# Designing a minibinder for a NIL domain-containing protein from Verrucomicrobiae

Target sequence, which may represent one domain of the protein: MAVKKKTTKKAKKTKPAIKPKSPARAATKERKAARLWLMFPQRLITKPVVWELSKKFPVITNVRQASVTGEIGLVCLELEGLTKDVKKAVSWLERRGVSVEPVEINVIGS

Starting binder, 83 residues: QSLIDLAQALIYQNLAAQYKKAGGSPSKASANLTFDPATGTITIDLDFSGGMSDKQFDKFMKEMEKQLKEIKKIQKELEKKSN

The predicted pose of the binder on its target:
């Protein structure tokens, strides 16, 4: 009967296993930093879109540059967070009416 | 809407969130506004590190308004010359 050591290890390991959804969520903890050009139609320039985004999603936002050309606002926004959260934030921006283009891109594809 | 009004609105509505973030050490934040008359574009370059106190935020916003006024003068001068 030499199973005490394994039982003790299992008891310790079962503490984390009781956390619901940990294994599935842990598999998606890849962090990404995405740099995006956001194109704001004129109506949205006067709305606090980046602030709304930072309140809705657990992502770090950093506006690197912005420009205005009369009727369009362009914002160079960096988002950092879990890949899922960054994707959700981008989808929300598009639903909000912002056109989103990645900068130097395609690394985010995975 | 004029170009200046749109730039001011963009700064106030979409950039100010960075300046209200709390956190850590004292920080600097500045924006440098550049006007390109060939494209009719105002560009806002941000040099931001950390959060701001209310006092720092007020100084920052006053500096932004000062730069916008200067661009407004340049825009008016160029419009007169191009007309």
């Amino acid at each position: 009967m030499a199973v005490k050591k394994k039982t003790t290890k299992k008891a310790k390991k079962t503490k984390p296993a009781i956390k619901p959804k940990s294994p599935a969520r842990a598999a998606t903890k890849e962090r990404k930093a995405a740099r995006l050009w956001l194109m704001f139609p004129q109506r949205l320039i006067t709305k606090p879109v980046v602030w709304e985004l930072s309140k809705k999603f657990p992502v770090i936002t950093n506006v690197r540059q912005a420009s205005v050309t009369g009727e369009i606002g362009l914002v160079c926004l960096e988002l950092e967070g879990l890949t899922k959260d960054v994707k959700k934030a981008v989808s929300w921006l598009e639903r909000r009416g912002v056109s989103v283009e990645p900068v130097e891109i395609n690394v985010i594809g995975s | 809407q004029s170009l200046i009004d749109l730039a001011q609105a963009l700064i106030y509505q979409n950039l100010a969130a960075q300046y209200k973030k709390a956190g850590g050490s004292p920080s600097k934040a500045s924006a440098n506004l550049t006007f390109d008359p060939a494209t009719g574009t105002i560009t806002i370059d941000l040099d931001f590190s950390g959060g701001m106190s209310d006092k720092q935020f007020d100084k920052f916003m006053k500096e932004m308004e000062k730069q916008l006024k200067e661009i407004k003068k340049i825009q008016k001068e160029l419009e007169k010359k191009s007309n």

The structures and outcomes described here were computed rather than measured, and real binding may differ.

The site combined an exposed target strand, running through V63, R64, Q65, A66 and V68, with a largely nonpolar surface that included F40, I45, V50, W51 and V75. The starting binder laid its first helix across this surface and paired its second strand with the target's strand through backbone hydrogen bonds. Every replacement below was made in the binder, and each mutant was compared with the best design up to that point, called the current lead.

## 1. N14L and K21N

Predicted affinity increased with N14L and K21N. The binder's N14 had touched target F40 and V50 and hydrogen-bonded to the backbone at K47, V49 and V50. Leucine instead rested against the target's V63 and V75, while binder Q13 picked up backbone bonds to target I45, K47 and V49. The helix thus seemed to gain a nonpolar contact while a neighbor took over the polar work.

At position 21, lysine had only grazed target T61, whereas the shorter asparagine bonded to its backbone. Either replacement could have contributed, and both were carried forward.

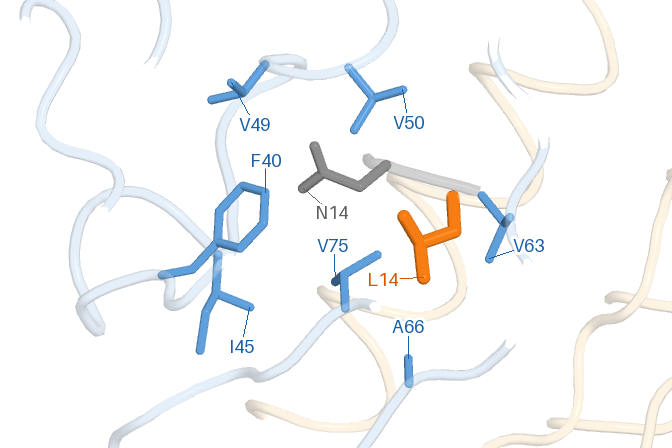
N14L near target F40, V50, V63 and V75, with the old side chain in gray, the new one in orange and target residues in blue. In every panel, a dashed line is a polar contact in that particular model; some don't hold up in repeat predictions, and the text doesn't count them.

## 2. L6R and N21D

The mutant carrying L6R and N21D came out behind in the prediction. Arginine reached the backbone of target G70 but gave up leucine's contact with I45, and binder L10 lost that residue too. Aspartate dropped the bond to target T61, plausibly because it lacks asparagine's amide and cannot donate a hydrogen bond to a backbone carbonyl.

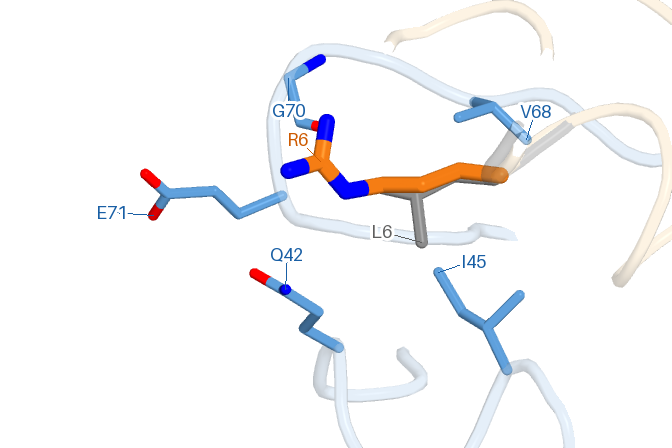
L6R with target Q42, I45 and G70.

## 3. L3Y, Q13F and Q18F

Together, L3Y, Q13F and Q18F were strongly disfavored by the calculation. The binder could no longer be placed reliably, so there were no new contacts to interpret. In the current lead, L3 touched target V68, Q18 touched target V63, and Q13 bonded to the target backbone between L44 and V50. Phenylalanine cannot make those side-chain hydrogen bonds, which may explain part of the loss.

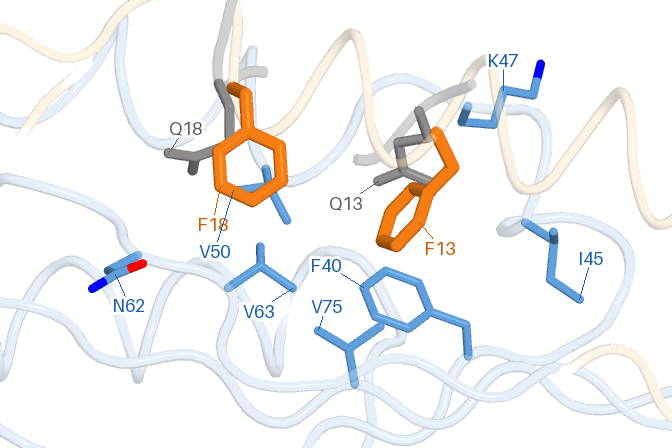
Q13F and Q18F with target I45, K47, V50, N62 and V63.

## 4. L6G and F48Y

A large drop in predicted affinity followed L6G and F48Y. Leucine had covered target Q42 and I45, while glycine left only faint contact with I45 and V68. Glycine also tends to destabilize helices, making it the likelier cause. On the binder's strand, tyrosine still bonded to the backbone of target V63 and now leaned against that residue as well.

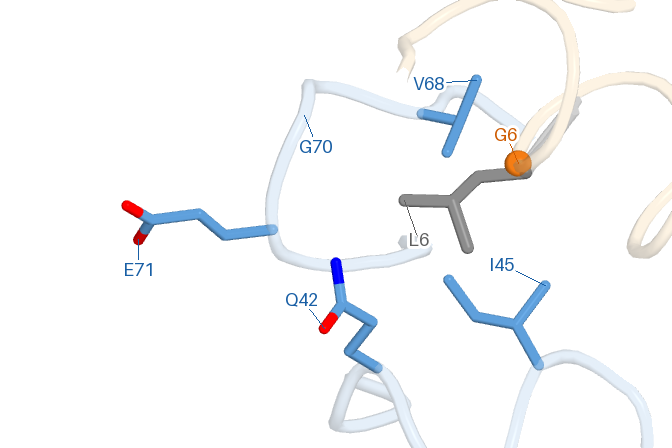
L6G with target Q42, I45 and V68.

## 5. L10F, G40D and L46F

The combination of L10F, G40D and L46F left predicted affinity about the same. Where L10 had met target I45, V68 and V75, the larger ring traded V68 for F40, A66, G73 and L74. F46 settled against target V63, R64 and Q65 and made a backbone bond to R64, while position 40 remained marginal.

Elsewhere, binder D47 lost its salt bridge to target R64 and binder T41 its hydrogen bond to target T69. Gains and losses may have canceled, and none of the replacements was kept.

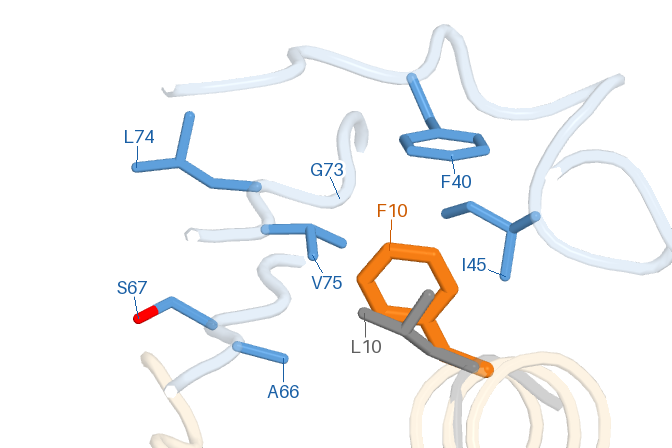
L10F with target F40, I45, A66, G73, L74 and V75.

## 6. F48W and S49H

The calculation showed no clear preference when F48W and S49H were introduced. F48 had made a backbone bond to target V63; tryptophan merely brushed N62 and R64, as did both serine and histidine at position 49. Larger rings found little to hold at this end of the binder's strand, and the current lead stayed.

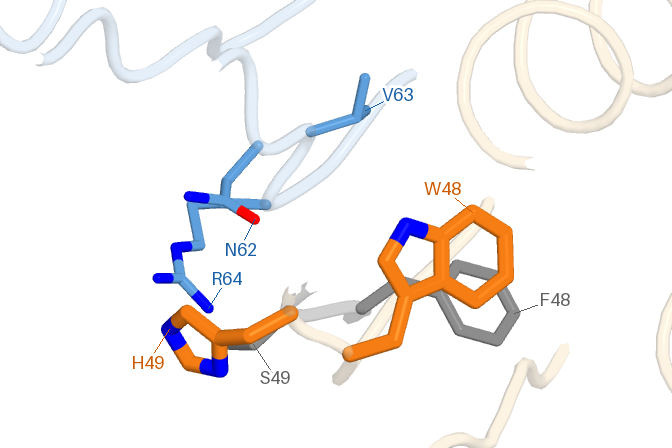
F48W and S49H beside target N62, V63 and R64.

## 7. L14M, K20M and I42N

L14M, K20M and I42N were expected to reduce affinity greatly. The contacts did not explain this well. M14 kept target V63 and V75 and added V50, M20 made firmer contact with target W51, and N42 retained the backbone bond to target V68, although binder L3 lost touch with that valine. One possibility was that asparagine, polar and a poor strand former, weakened the binder's own structure.

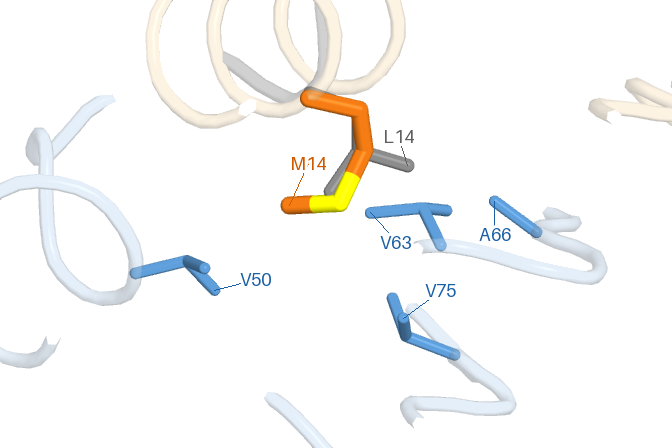
L14M with target V50, V63 and V75.

## 8. Q13H, T43I and L46F

With Q13H, T43I and L46F, the mutant came out ahead in the prediction. Histidine gave up glutamine's backbone bonds and lay against the target loop at T46, K47 and P48, so that hydrogen-bond network appeared dispensable. Isoleucine kept threonine's contact with target Q65, and its branched side chain suits a strand.

F46 again turned a glancing contact into a close fit with target V63, R64 and Q65, including the backbone bond to R64. Since L46F had also appeared in the neutral mutant 5, it could not be credited alone. All three replacements entered the current lead.

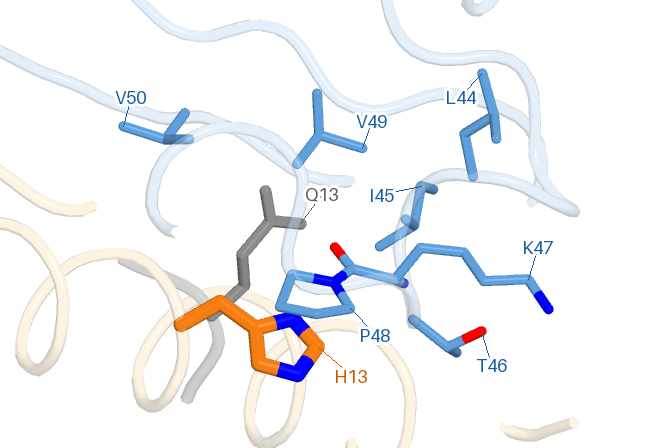
Q13H with target T46, K47, P48 and V50.

## 9. Q1E and A7N

Predicted affinity fell sharply with Q1E and A7N, and the calculation found no dependable arrangement of the complex. Q1 had only skimmed target Q42, and A7 target V68, so lost contacts offered little explanation. Asparagine is less suited to a helix than alanine and may have been awkward beside the valine.

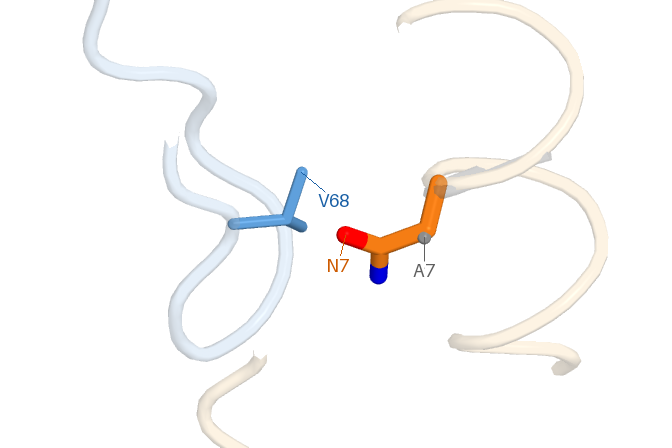
A7N beside target V68.

## 10. A22S and S27G

A22S and S27G made little difference to the prediction. Both lay in a binder loop, where serine lost alanine's faint contact with target T61 and position 27 had no lasting partner before or after. Binder N21 also lost contact with target S54. These loop positions seemed peripheral, and neither replacement was retained.

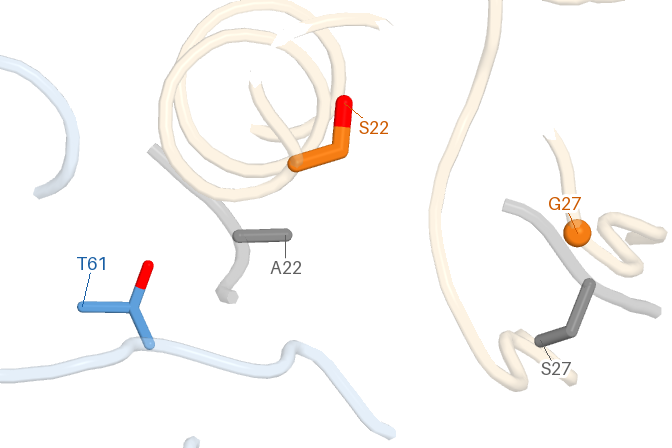
A22S and S27G, with target T61.

## 11. L6S, A7W and D45S

The calculation heavily disfavored L6S, A7W and D45S, leaving the binder's position uncertain. In the current lead, L6 touched target I45 and G70, A7 sat near target V68, and D45 hydrogen-bonded to target Q65. Serine could have been too short at either position, and tryptophan too bulky for the space beside the valine, but these effects could not be separated.

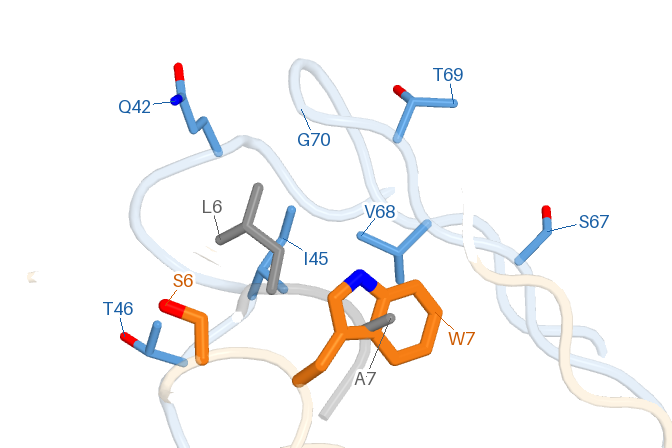
L6S and A7W with target I45, V68 and G70.

## 12. L10M, A16L and F48L

Predicted affinity held roughly steady with L10M, A16L and F48L. Methionine kept target V75 and exchanged V68 for I45 and G73. Leucine at 16 touched target W51, as alanine had, while leucine at 48 lost a backbone bond to target N62. These positions appeared to tolerate other nonpolar side chains, and the current lead was unchanged.

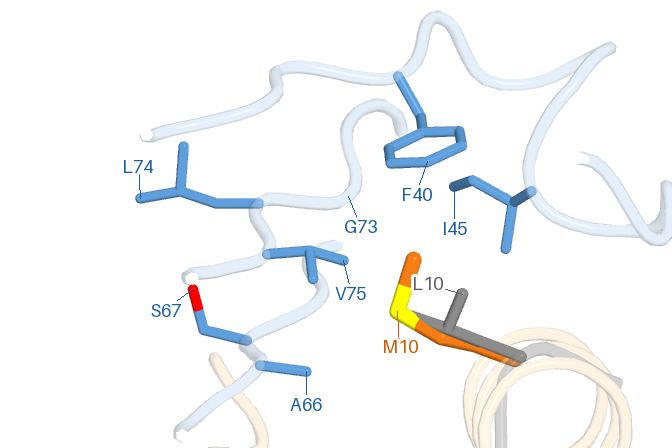
L10M with target F40, I45, G73 and V75.

## 13. L10F and K80R

The pair L10F and K80R came out about level in the prediction and was not kept. Phenylalanine preserved leucine's contacts with target V68 and V75 and added F40, I45 and G73, although binder F46 lost target Q65. Position 80, in the second helix, stayed clear of the target. As in mutant 5, wider contact at position 10 brought no evident gain.

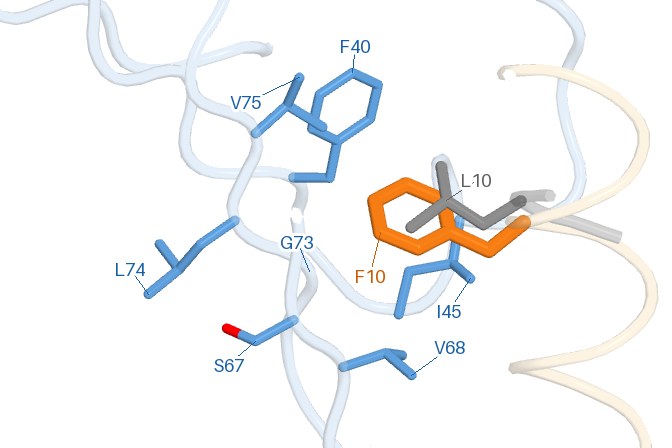
L10F with target F40, I45, V68, G73 and V75.

## 14. L10F, A16Y and D47N

L10F, A16Y and D47N were expected to enhance affinity, and this mutant became the current lead. F10 made the same contacts as in mutant 13, which pointed to the other replacements, or to the combination, as the source of the gain.

Tyrosine took over alanine's contact with target W51, offering a broad aromatic surface to the indole ring. Neither aspartate nor asparagine at 47 engaged the target consistently. The tyrosine was therefore a plausible contributor, though it was never tested alone.

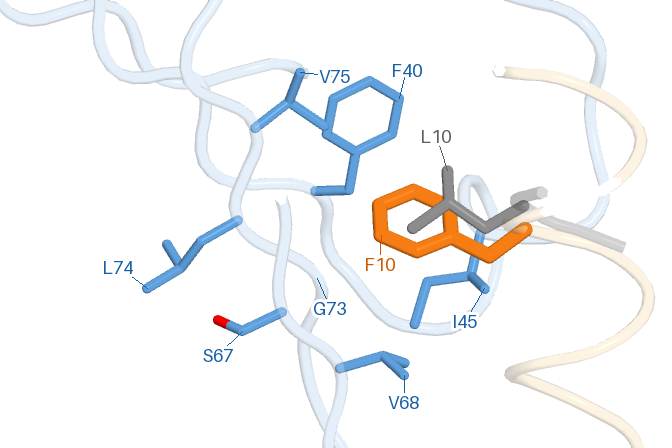
L10F amid target F40, I45, V68, G73 and V75.

## 15. Q18Y and I74K

Predicted affinity decreased with Q18Y and I74K. Glutamine had hydrogen-bonded to target N62 and the backbone of V63, and tyrosine kept only the second bond while pressing against that valine. Nearby, binder N21 lost target S54 and its backbone bond to V59, suggesting that the ring disturbed this polar cluster. Position 74 lay away from the interface, but a lysine there might have affected the binder's fold.

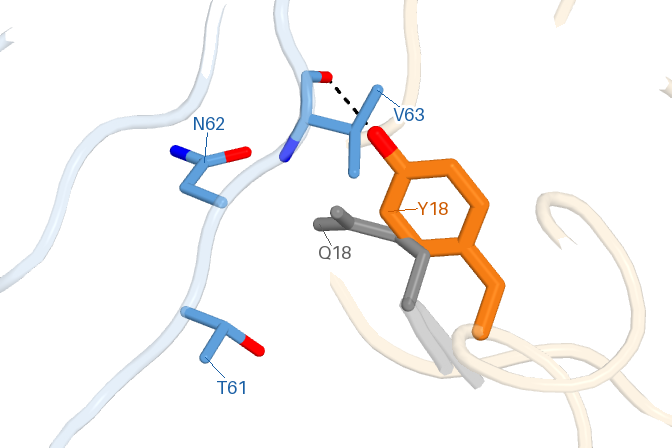
Q18Y with target T61, N62 and V63.

## 16. A7P and F46I

The mutant with A7P and F46I fell far behind in the prediction. Proline touched target V68, T69 and G70, more than alanine had, but it lacks the backbone NH that a helix needs. Distortion could explain why binder L3 lost target T69 and binder L6 lost target I45. Isoleucine at 46 kept target V63 and added A66, with the backbone bond shifting from R64 to A66.

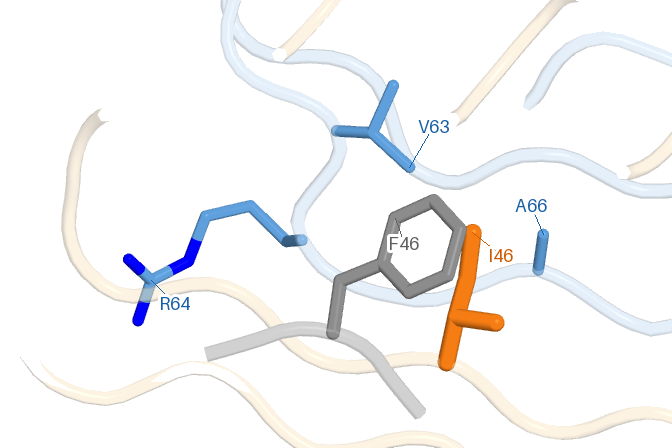
F46I with target V63, R64 and A66.

## 17. D5E, I11G and S27G

D5E, I11G and S27G were disfavored by the calculation. None of these positions had a stable target contact before or after, so the interface gave no clear explanation. S27G had been tolerated in mutant 10 and D5E was conservative, which cast suspicion on I11G, a flexible glycine in the middle of the binding helix.

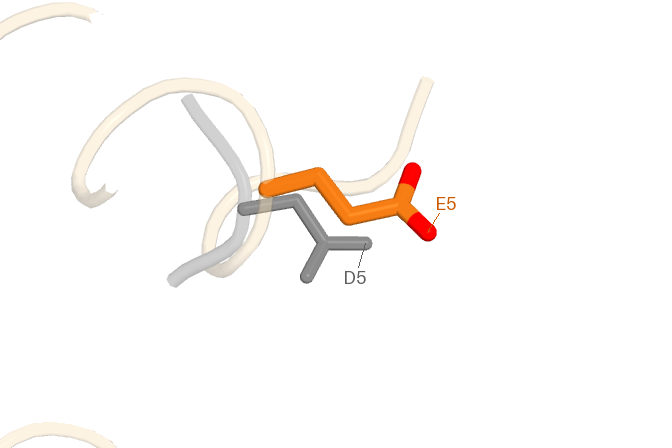
D5E, with no target residue near enough to be drawn.

## What the predictions favor at this site

Mutant 14 was the best design overall, far ahead of the start in the prediction and with a confidently modelled interface. It carried L10F, Q13H, N14L, A16Y, K21N, T43I, L46F and D47N.

Final sequence: QSLIDLAQAFIYHLLYAQYKNAGGSPSKASANLTFDPATGTIIIDFNFSGGMSDKQFDKFMKEMEKQLKEIKKIQKELEKKSN

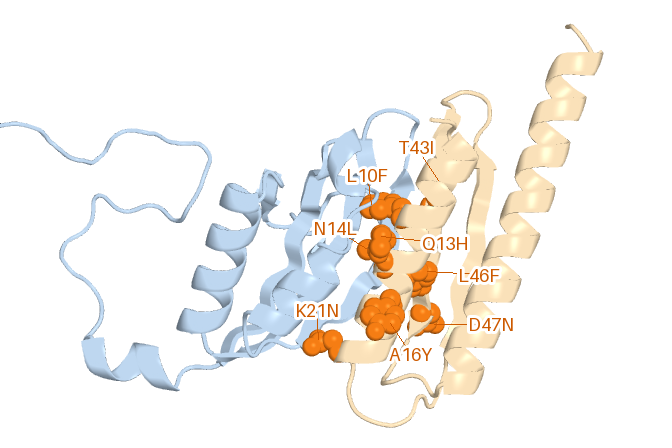
The final complex, with the target in pale blue, the binder in pale orange and side chains that differ from the start as orange spheres.

The predictions favored a nonpolar face on the binder's first helix: L3 against target V68 and T69, L6 against I45 and G70, F10 among F40, I45, V68 and V75, and L14 against V63 and V75. Leucine and methionine also served at position 10. Binder H13 covered the target loop from T46 to P48, and Y16, A17 and K20 met target W51. Toward the helix's end, neutral amides were preferred, with Q18 bonding to target N62 and V63, and N21 to target V59 and T61.

The binder's strand paired through I42, I44 and F46 with the backbone of target V68, A66 and R64. The favored side chains there were nonpolar, joined by I43 against target Q65 and by D45 hydrogen-bonding to it.

Every mutant that replaced binder L6 or A7, or put an aromatic ring at 18, was disfavored. So were those with glycine or proline in the first helix, phenylalanine at 13, aspartate at 21 or asparagine at 42. These replacements always came with others, so they are best treated as risks to avoid rather than proven causes.